Designing a nanobody against a Helicobacter CinA domain protein

The target is a CinA C-terminal domain-containing protein from an unclassified Helicobacter.

Target sequence: MREDLSKIVIEIFKKSNQTLSIAESCTGGLLSYQFTKISGASNVFVGSVVSYQNLAKMKILGVKKELLDLYSPYSNEVIEAMLQGIMNLTDSTFGLATSGLASGSNFRDIKVGDVFIGFKERNKDSIIIKKEFKGSREEVQLSASNVAIELLYNNIDKKY

Starting nanobody, numbered sequentially along the chain: QVQLQESGGGLVQPGGSLRLSCAASGSTIRNYLVGWYRQAPGKQREPVAISSIRARPAYAEPVKGRFTISRDNAQNKVYLQMNSLKPEDTAVYYCWLYNIRISKESWGQGTQVTVSS

Co-folded model of the target and the binder:
């Protein structure tokens, strides 16, 4: 994880009075950590949920069971629900979400290393991408976290 | 407030087809997830087919390849084309809309589908 992008986002959001919340699954808290390790993060980062199992997605983030069953946890539809869930809980102006297979066995048409990553600004359409990472479980988790931060950085207003 | 009205149910022989329609009023369905659920006698209501906001369909395993969900955002309608019907498909079928942003669902009154000789 490159510390400079997370730090840059925190500085931008501090100046613009923007806030961030994160709904993680396969990244396990690693994505959230990339913000909380930076001094001053509490001015920007509201909080996060690690919704590792489907039950947590349902109970904490309000993801409908039928979305998980029919689209699977590894889908644009579940990422959208996770983004809406975390931003509703925290009232943040921005959100990130991750869900995918860091290791183990393939699931339907989703292969090990596939991760869906979502970005949302309040009142705007979400941006959701699927990435196919290689490597160990930990390498996939880190790569997905890096891409999520890049997605956020690339889609926010940098002028203040 | 969204109001939903289903139509198209009825009695059909095994192997037959039916097309269910759901008319929505009170709001555009453009920004909703839409779907169909069913409830067979003595069973819990279960999802059959969902179409996402971006109109991507998903199906329960027992109906894959036989049922097709579609949506017409301009006419505010949701459809379920049911082919190769089996006695196991006998149920009350409900139209469903879900506003994901506010976590609010709306249900129709249901339409009976009976598959019998």
């Amino acid at each position: 994880m490159r510390e400079d992008l997370s730090k840059i986002v925190i500085e931008i959001f501090k100046k613009s009075n923007q806030t961030l919340s994160i709904a993680e699954s396969c990244t396990g808290g690693l994505l959230s950590y990339q913000f909380t390790k930076i001094s001053g993060a509490s001015n920007v980062f509201v909080g996060s949920v690690v919704s590792y199992q489907n039950l947590a997605k349902m109970k904490i983030l309000g993801v409908k069971k039928e979305l998980l069953d029919l689209y699977s946890p590894y889908s644009n539809e579940v990422i959208e629900a996770m983004l809406q869930g975390i931003m509703n809980l925290t009232d943040s102006t921005f959100g990130l979400a991750t869900s995918g297979l860091a290791s183990g066995s393939n699931f339907r048409d989703i292969k090990v290393g596939d991760v869906f990553i979502g970005f949302k600004e309040r009142n705007k359409d979400s941006i959701i991408i699927k990435k196919e990472f290689k490597g160990s479980r930990e390498e996939v988790q880190l790569s997905a976290s890096n891409v999520a931060i890049e997605l956020l950085y690339n889609n926010i207003d940098k002028k203040y | 407030q969204v109001q939903l009205q289903e139509s198209g149910g009825g009695l059909v022989q095994p192997g037959g087809s039916l097309r269910l329609s759901c008319a929505a009023s009170g709001s555009t369905i453009r920004n909703y997830l839409v779907g169909w659920y069913r409830q067979a006698p003595g069973k819990q209501r279960e999802p059959v087919a969902i179409s996402s906001i971006r109109a991507r369909p998903a199906y329960a395993e027992p109906v894959k390849g036989r049922f097709t969900i579609s949506r017409d955002n301009a006419q505010n309608k949701v459809y379920l084309q049911m082919n190769s019907l089996k006695p196991e498909d006998t149920a009350v079928y409900y139209c469903w809309l879900y506003n994901i942003r506010i976590s609010k669902e709306s249900w129709g009154q249901g339409t009976q589908v009976t598959v019998s000789s």

Every structure and binding effect described here is a computer prediction, not a measurement.

1. What does asparagine in place of Ser52 do in the binder's CDR2 loop? Computed binding goes down sharply. Serine makes a backbone hydrogen bond with target Tyr71, and both touches and hydrogen-bonds to target Glu77. The variant has no reliable pose, but the longer amide may crowd this spot. The starting sequence remains the working design.

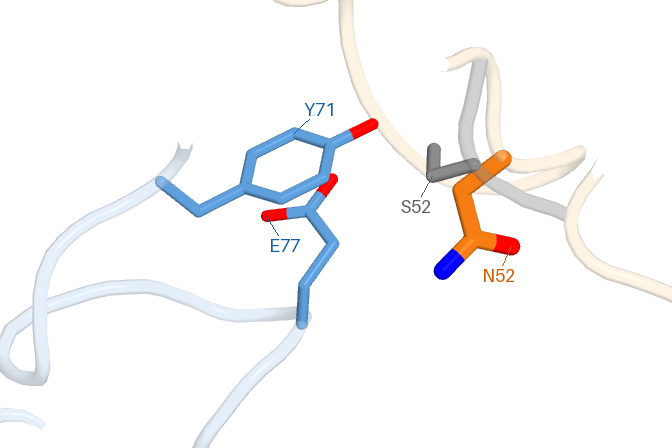
Asparagine (new, orange) in place of Ser52 (old, gray), with target Tyr71 and Glu77 in blue. Throughout, dashed lines are the polar contacts of just the one model drawn; the text follows the consensus of the predictions, so the two can differ.

2. How does tyrosine in place of Leu33 fare in CDR1? It is expected to enhance affinity. Leucine rests against target Leu67, while the larger aromatic side chain also reaches target Glu77, though that contact need not be the cause of the gain. Tyr33 joins the working design.

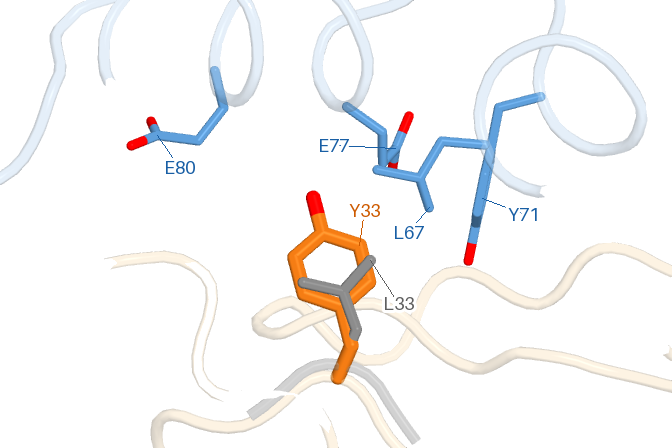
Tyrosine in place of Leu33, with target Leu67, Tyr71, Glu77 and Glu80.

3. What about threonine in place of Ile50, in CDR2? This is predicted to weaken binding greatly. Isoleucine lies against target Glu66, Leu70 and Tyr71, with a backbone hydrogen bond to the last. Threonine still meets Leu70 and hydrogen-bonds to Tyr71, but loses Glu66. A smaller, more polar side chain probably covers this patch less well, and Ile50 stays.

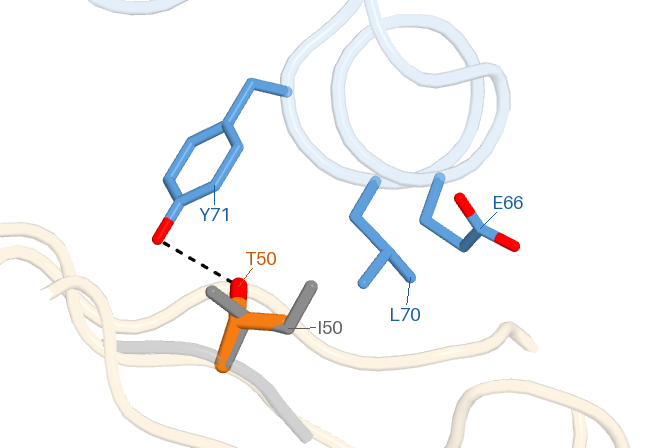
Threonine in place of Ile50, beside target Glu66, Leu70 and Tyr71.

4. What follows from lysine in place of Arg101, in CDR3? Computed binding is about the same. Arginine leans on target Gln84, whereas lysine, also positive, only grazes Gln84 and Asn88. That packing seems to contribute little, and the change is not kept.

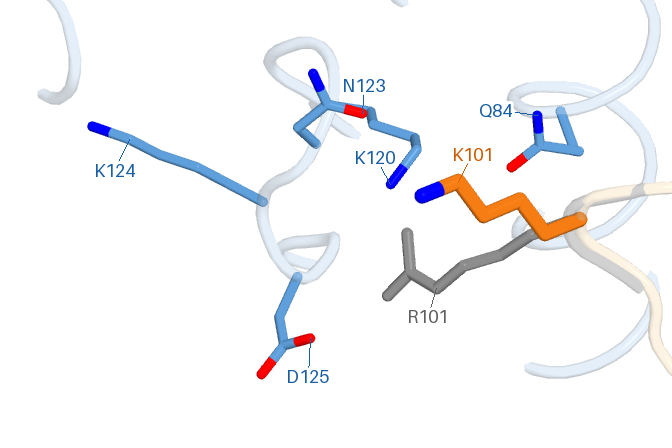
Lysine in place of Arg101, with target residues including Gln84 and Asp125.

5. What happens with tryptophan in place of Tyr33 in CDR1, plus serine in place of Arg54, threonine in place of Arg56 and serine in place of Ala58 in CDR2? The predicted effect is strongly negative, and none is kept. In the working design, Tyr33 meets target Leu67 and Glu77, Arg56 lies on target Tyr71 and forms a salt bridge with Glu77, and Ala58 touches target Leu70 and Tyr71. Removing positive charge near a glutamate may hurt, but the variant has no dependable pose and no change is isolated.

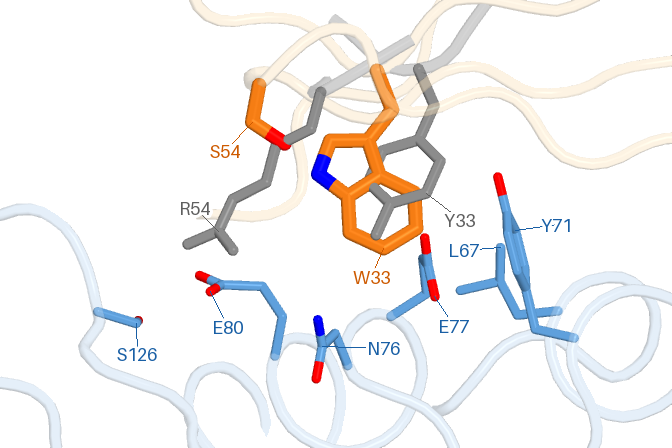
Tryptophan in place of Tyr33 and serine in place of Arg54, with target Leu67, Glu77, Glu80 and Ser126.

6. Does serine in place of Thr28 matter in CDR1? Predicted affinity is essentially unchanged. Neither residue makes lasting contact with the target, so the lost methyl group probably has no role at the interface. Thr28 stays.

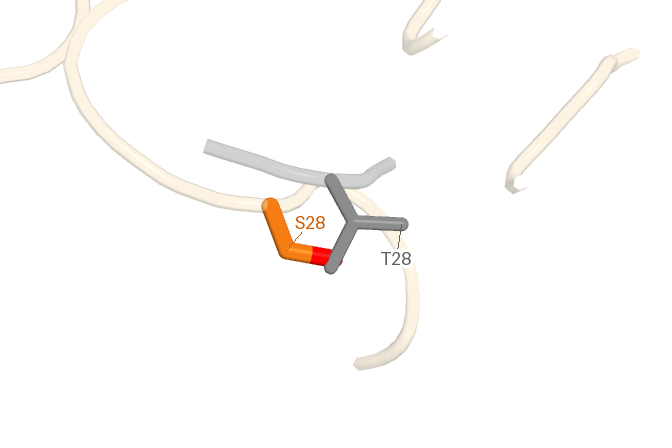
Serine in place of Thr28 on the binder.

7. How does CDR2 respond to glutamate in place of Ile50, phenylalanine in place of Ser51, glutamine in place of Arg54 and arginine in place of Pro57? Computed binding goes far down, and the set is dropped. The binder shifts: Glu50 pairs with target Arg108, Gln54 meets target Lys65 and Asp69, and framework residues Tyr37 and Pro47 lose a hydrogen bond and packing, respectively, with target Glu66. An acid may be unwelcome where Ile50 lay against Glu66 and Leu70, although the other changes could contribute.

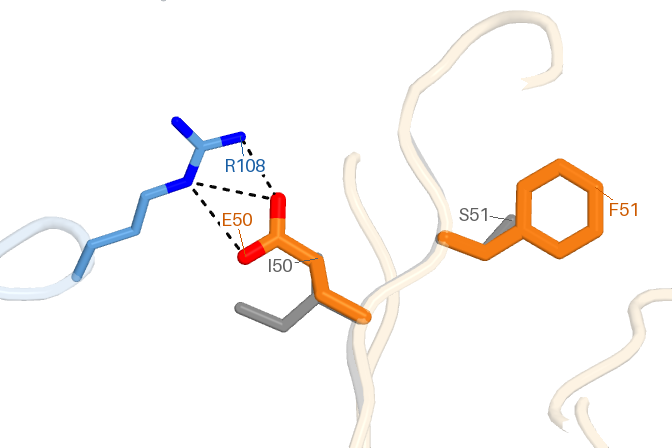
Glutamate in place of Ile50 and phenylalanine in place of Ser51, with target Arg108 and the earlier binder overlaid on the variant's pose.

8. What does glutamine in place of Ser103 do in CDR3? It is predicted to strengthen binding. Serine hardly reaches target Asn88, while glutamine hydrogen-bonds to it and to the backbone of target Leu61. The longer side chain apparently brings its amide within range of both, and Gln103 is carried forward.

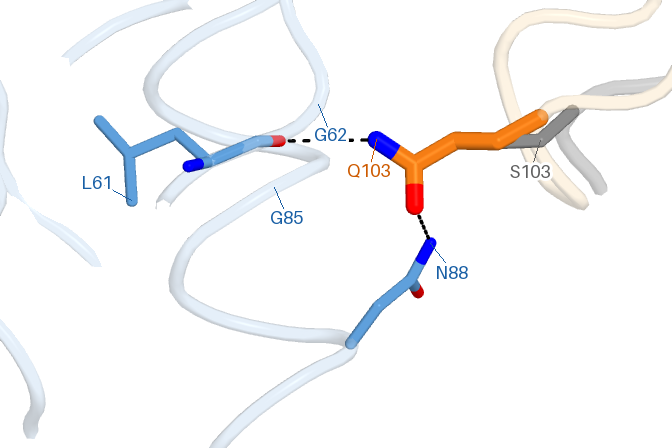
Glutamine in place of Ser103, with target Leu61, Gly62, Gly85 and Asn88.

9. And threonine in place of Pro57, in CDR2? The predicted effect is about neutral. Both residues merely brush target Tyr71, which suggests that proline's rigid ring is not essential here. The working design keeps Pro57.

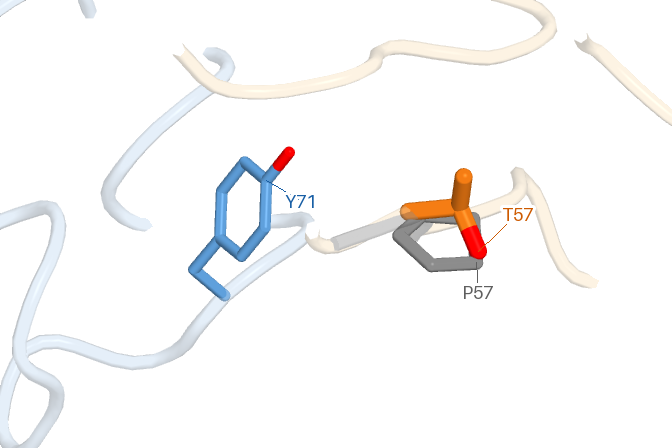
Threonine in place of Pro57, near target Tyr71.

10. What comes of lysine in place of Arg56, isoleucine in place of Ala58 and phenylalanine in place of Tyr59 in CDR2, with leucine in place of Gln103 in CDR3? Together they are expected to reduce affinity greatly, and are set aside. No trustworthy pose emerges. Leucine's side chain cannot make glutamine's hydrogen bonds to target Leu61 and Asn88, and isoleucine may crowd target Leu70 and Tyr71, but this round cannot separate the causes.

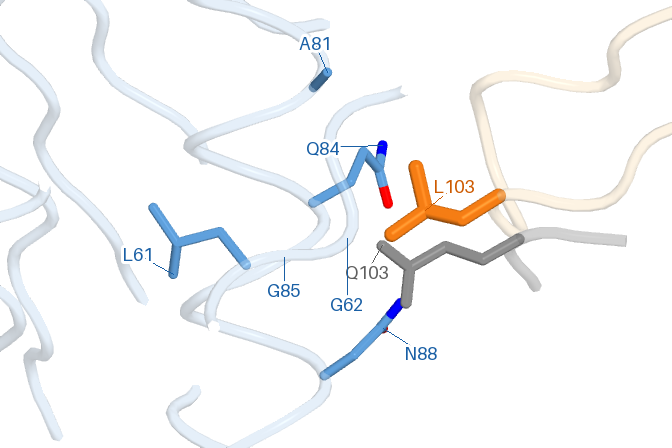
Leucine in place of Gln103, with target residues including Leu61, Gln84 and Asn88.

11. How does isoleucine in place of Tyr33 compare in CDR1? Computed binding holds roughly level, and Tyr33 stays. Isoleucine touches target Leu67 but not Glu77. Elsewhere, binder Trp96 gains packing against target Glu66, while binder Ile50 and Glu105 lose some contacts. Reaching Glu77 from here thus seems optional, and the contacts do not explain why isoleucine matches tyrosine when leucine falls short.

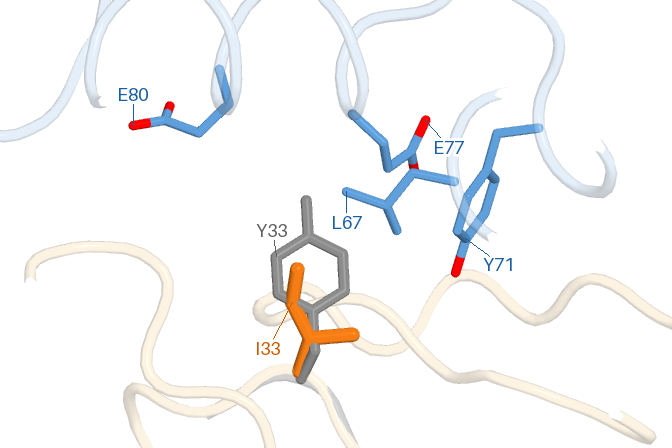
Isoleucine in place of Tyr33, with target Leu67, Tyr71, Glu77 and Glu80.

12. What about tyrosine in place of Ser52 and glycine in place of Ala58 in CDR2, with tyrosine in place of Trp96 and valine in place of Ile100 in CDR3? The set is predicted to diminish binding severely and is not kept. The variant cannot be placed with confidence. As in round 1, a larger residue at 52 may not fit beside target Tyr71 and Glu77. Trimming Ala58 and Ile100 could also cost packing, the latter against target Glu80 and Ala81.

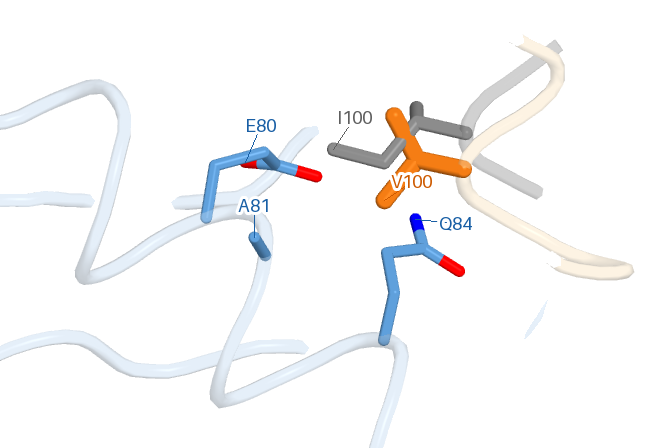
Valine in place of Ile100, beside target Glu80, Ala81 and Gln84.

13. What is the effect of arginine in place of Trp96, in CDR3? Computed binding goes down. Tryptophan only skims target Glu66, and arginine forms a salt bridge with it, but binder Glu105 stops packing against target Lys64. The new charge pair may not repay that loss or the removal of the large ring. Trp96 stays.

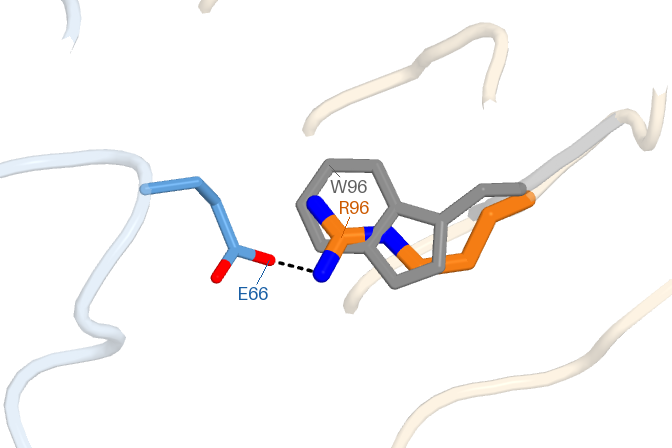
Arginine in place of Trp96, near target Glu66.

14. What happens with arginine in place of Ile53 and glycine in place of Ala55 in CDR2, plus leucine in place of Ile100 and threonine in place of Lys104 in CDR3? Computed binding goes up, and all four enter the working design. Arg53 forms a salt bridge with target Glu80, where isoleucine had no stable contact, and binder Tyr33 gains a hydrogen bond to the same glutamate. Leu100 keeps the packing against target Glu80 and Ala81 and adds Gln84. Positions 55 and 104 have no lasting partner before or after. Fuller engagement around Glu80 is a plausible reason, though no single change can be credited.

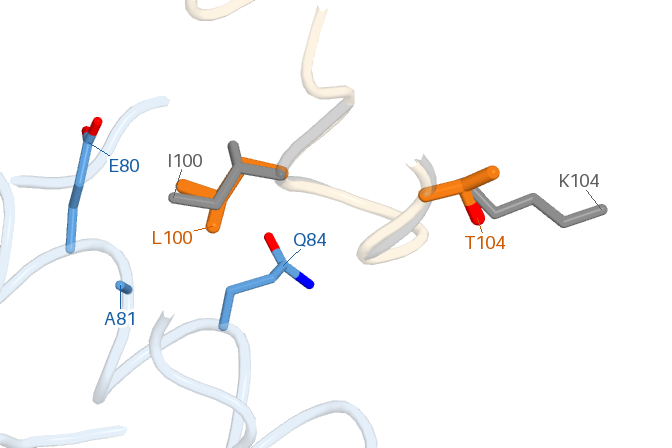
Leucine in place of Ile100 and threonine in place of Lys104, with target Glu80, Ala81 and Gln84.

15. How does the design take proline in place of Ile50, aspartate in place of Ser51 and glycine in place of Pro57 in CDR2, with glutamine in place of Tyr98 in CDR3? The predicted effect is heavily negative, and the changes are discarded. No reliable pose is found. Proline lacks a backbone NH and may disrupt the backbone hydrogen bond to target Tyr71, while glutamine removes the ring lying against target Lys64. Any of the four could contribute.

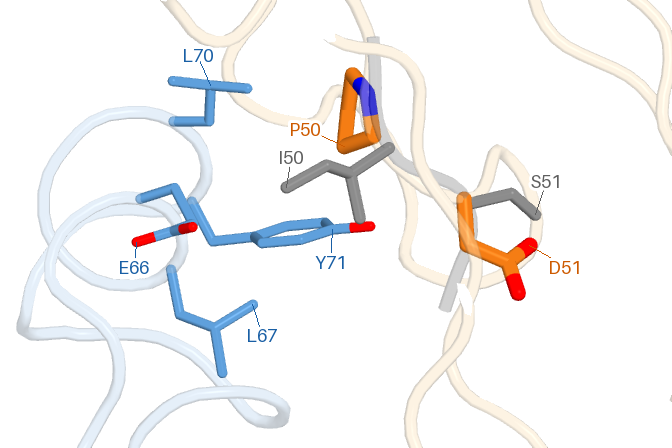
Proline in place of Ile50 and aspartate in place of Ser51, overlaid on the earlier pose with target Glu66, Leu67, Leu70 and Tyr71.

16. What does serine in place of Tyr98 do alone in CDR3? It is predicted to weaken binding greatly. Tyrosine presses against target Lys64, which serine scarcely reaches, and binder Gln103 loses its hydrogen bonds to target Leu61 and Asn88. New contacts from Ile50 to target Leu67 and from Arg53 to target Asp125 do not compensate. The ring probably both covers the lysine's hydrocarbon stem and helps position CDR3, and Tyr98 stays.

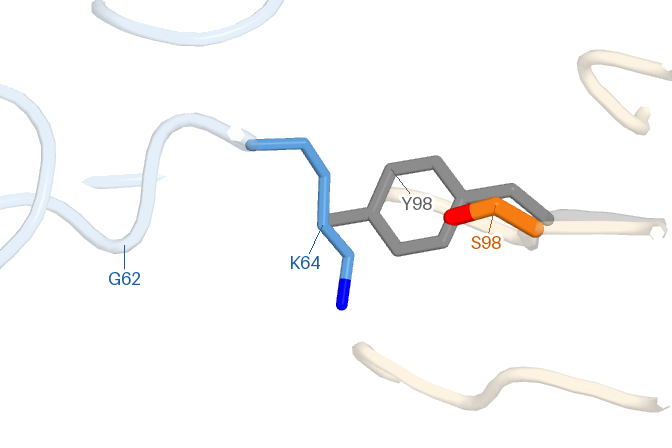
Serine in place of Tyr98, with target Gly62 and Lys64.

17. What results from methionine in place of Tyr33, valine in place of Ser52, tyrosine in place of Ala58 and glutamine in place of Trp96, across all three loops? They are expected to reduce affinity steeply, and none is adopted. Without a dependable pose, the cause is uncertain. Methionine lacks the hydroxyl for a hydrogen bond to target Glu80, and added bulk at 52 and 58 may crowd target Tyr71.

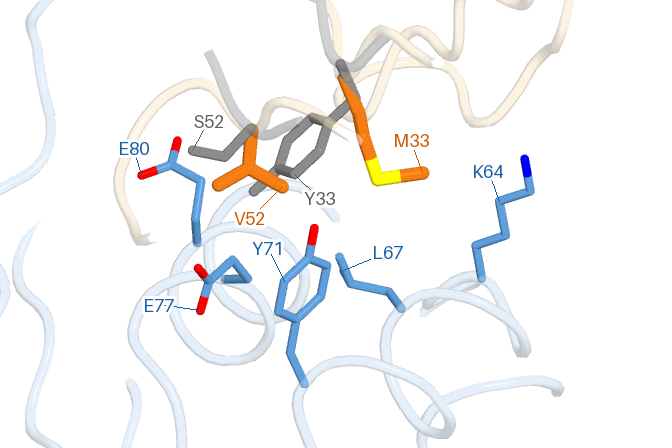
Methionine in place of Tyr33 and valine in place of Ser52, with target Leu67, Tyr71, Glu77 and Glu80.

18. How does serine in place of Arg101 fare in CDR3? Predicted affinity barely moves, and Arg101 stays. Arginine touches target Gln84 and makes a backbone hydrogen bond with target Asn88, while serine makes backbone hydrogen bonds with both. Together with round 4, this suggests that side-chain length and charge matter little here.

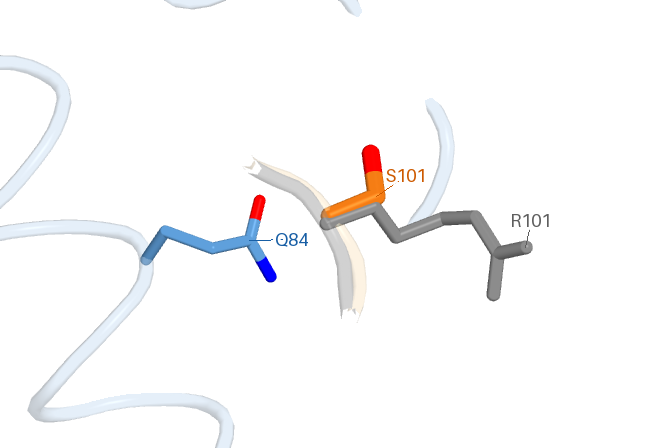
Serine in place of Arg101, near target Gln84.

The best design overall comes from round 14. It carries Tyr33, Arg53, Gly55, Leu100, Gln103 and Thr104, has a confidently modelled interface, and is predicted to bind far better than the starting nanobody.

Final sequence: QVQLQESGGGLVQPGGSLRLSCAASGSTIRNYYVGWYRQAPGKQREPVAISSRRGRPAYAEPVKGRFTISRDNAQNKVYLQMNSLKPEDTAVYYCWLYNLRIQTESWGQGTQVTVSS

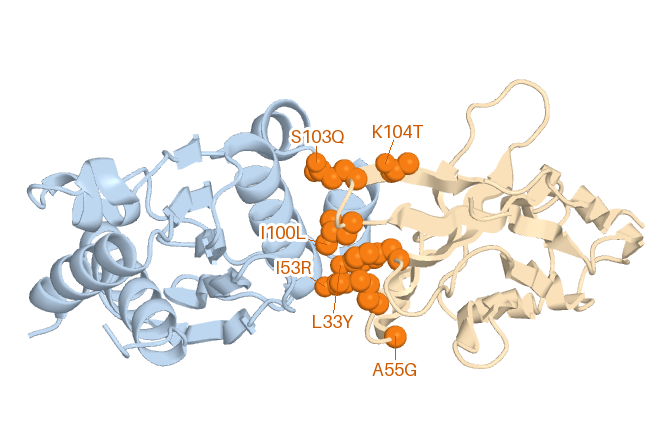
The final complex, with the target pale blue, the binder pale orange and side chains that differ from the start as orange spheres.

Against target Glu66, Leu70, Tyr71 and Glu77, the predictions favor a closely fitting CDR2 with hydrophobic Ile50 and small Ser52. Positive Arg56 and compact Ala58 also sit there, though they are altered only in groups, and framework Tyr37 and Pro47 add support. Binder position 33 accepts tyrosine or isoleucine against target Leu67. In CDR3, the predictions favor aromatic Tyr98 against target Lys64 and a long, polar Gln103 reaching target Leu61 and Asn88. Positive Arg53 and nonpolar Leu100 near target Glu80 are favored as part of a set.

Binder positions 28, 57 and 101 tolerate the single changes tried. The predictions argue against a small polar residue at 50, more bulk at 52, removing the ring at 98, and arginine at 96 despite its salt bridge.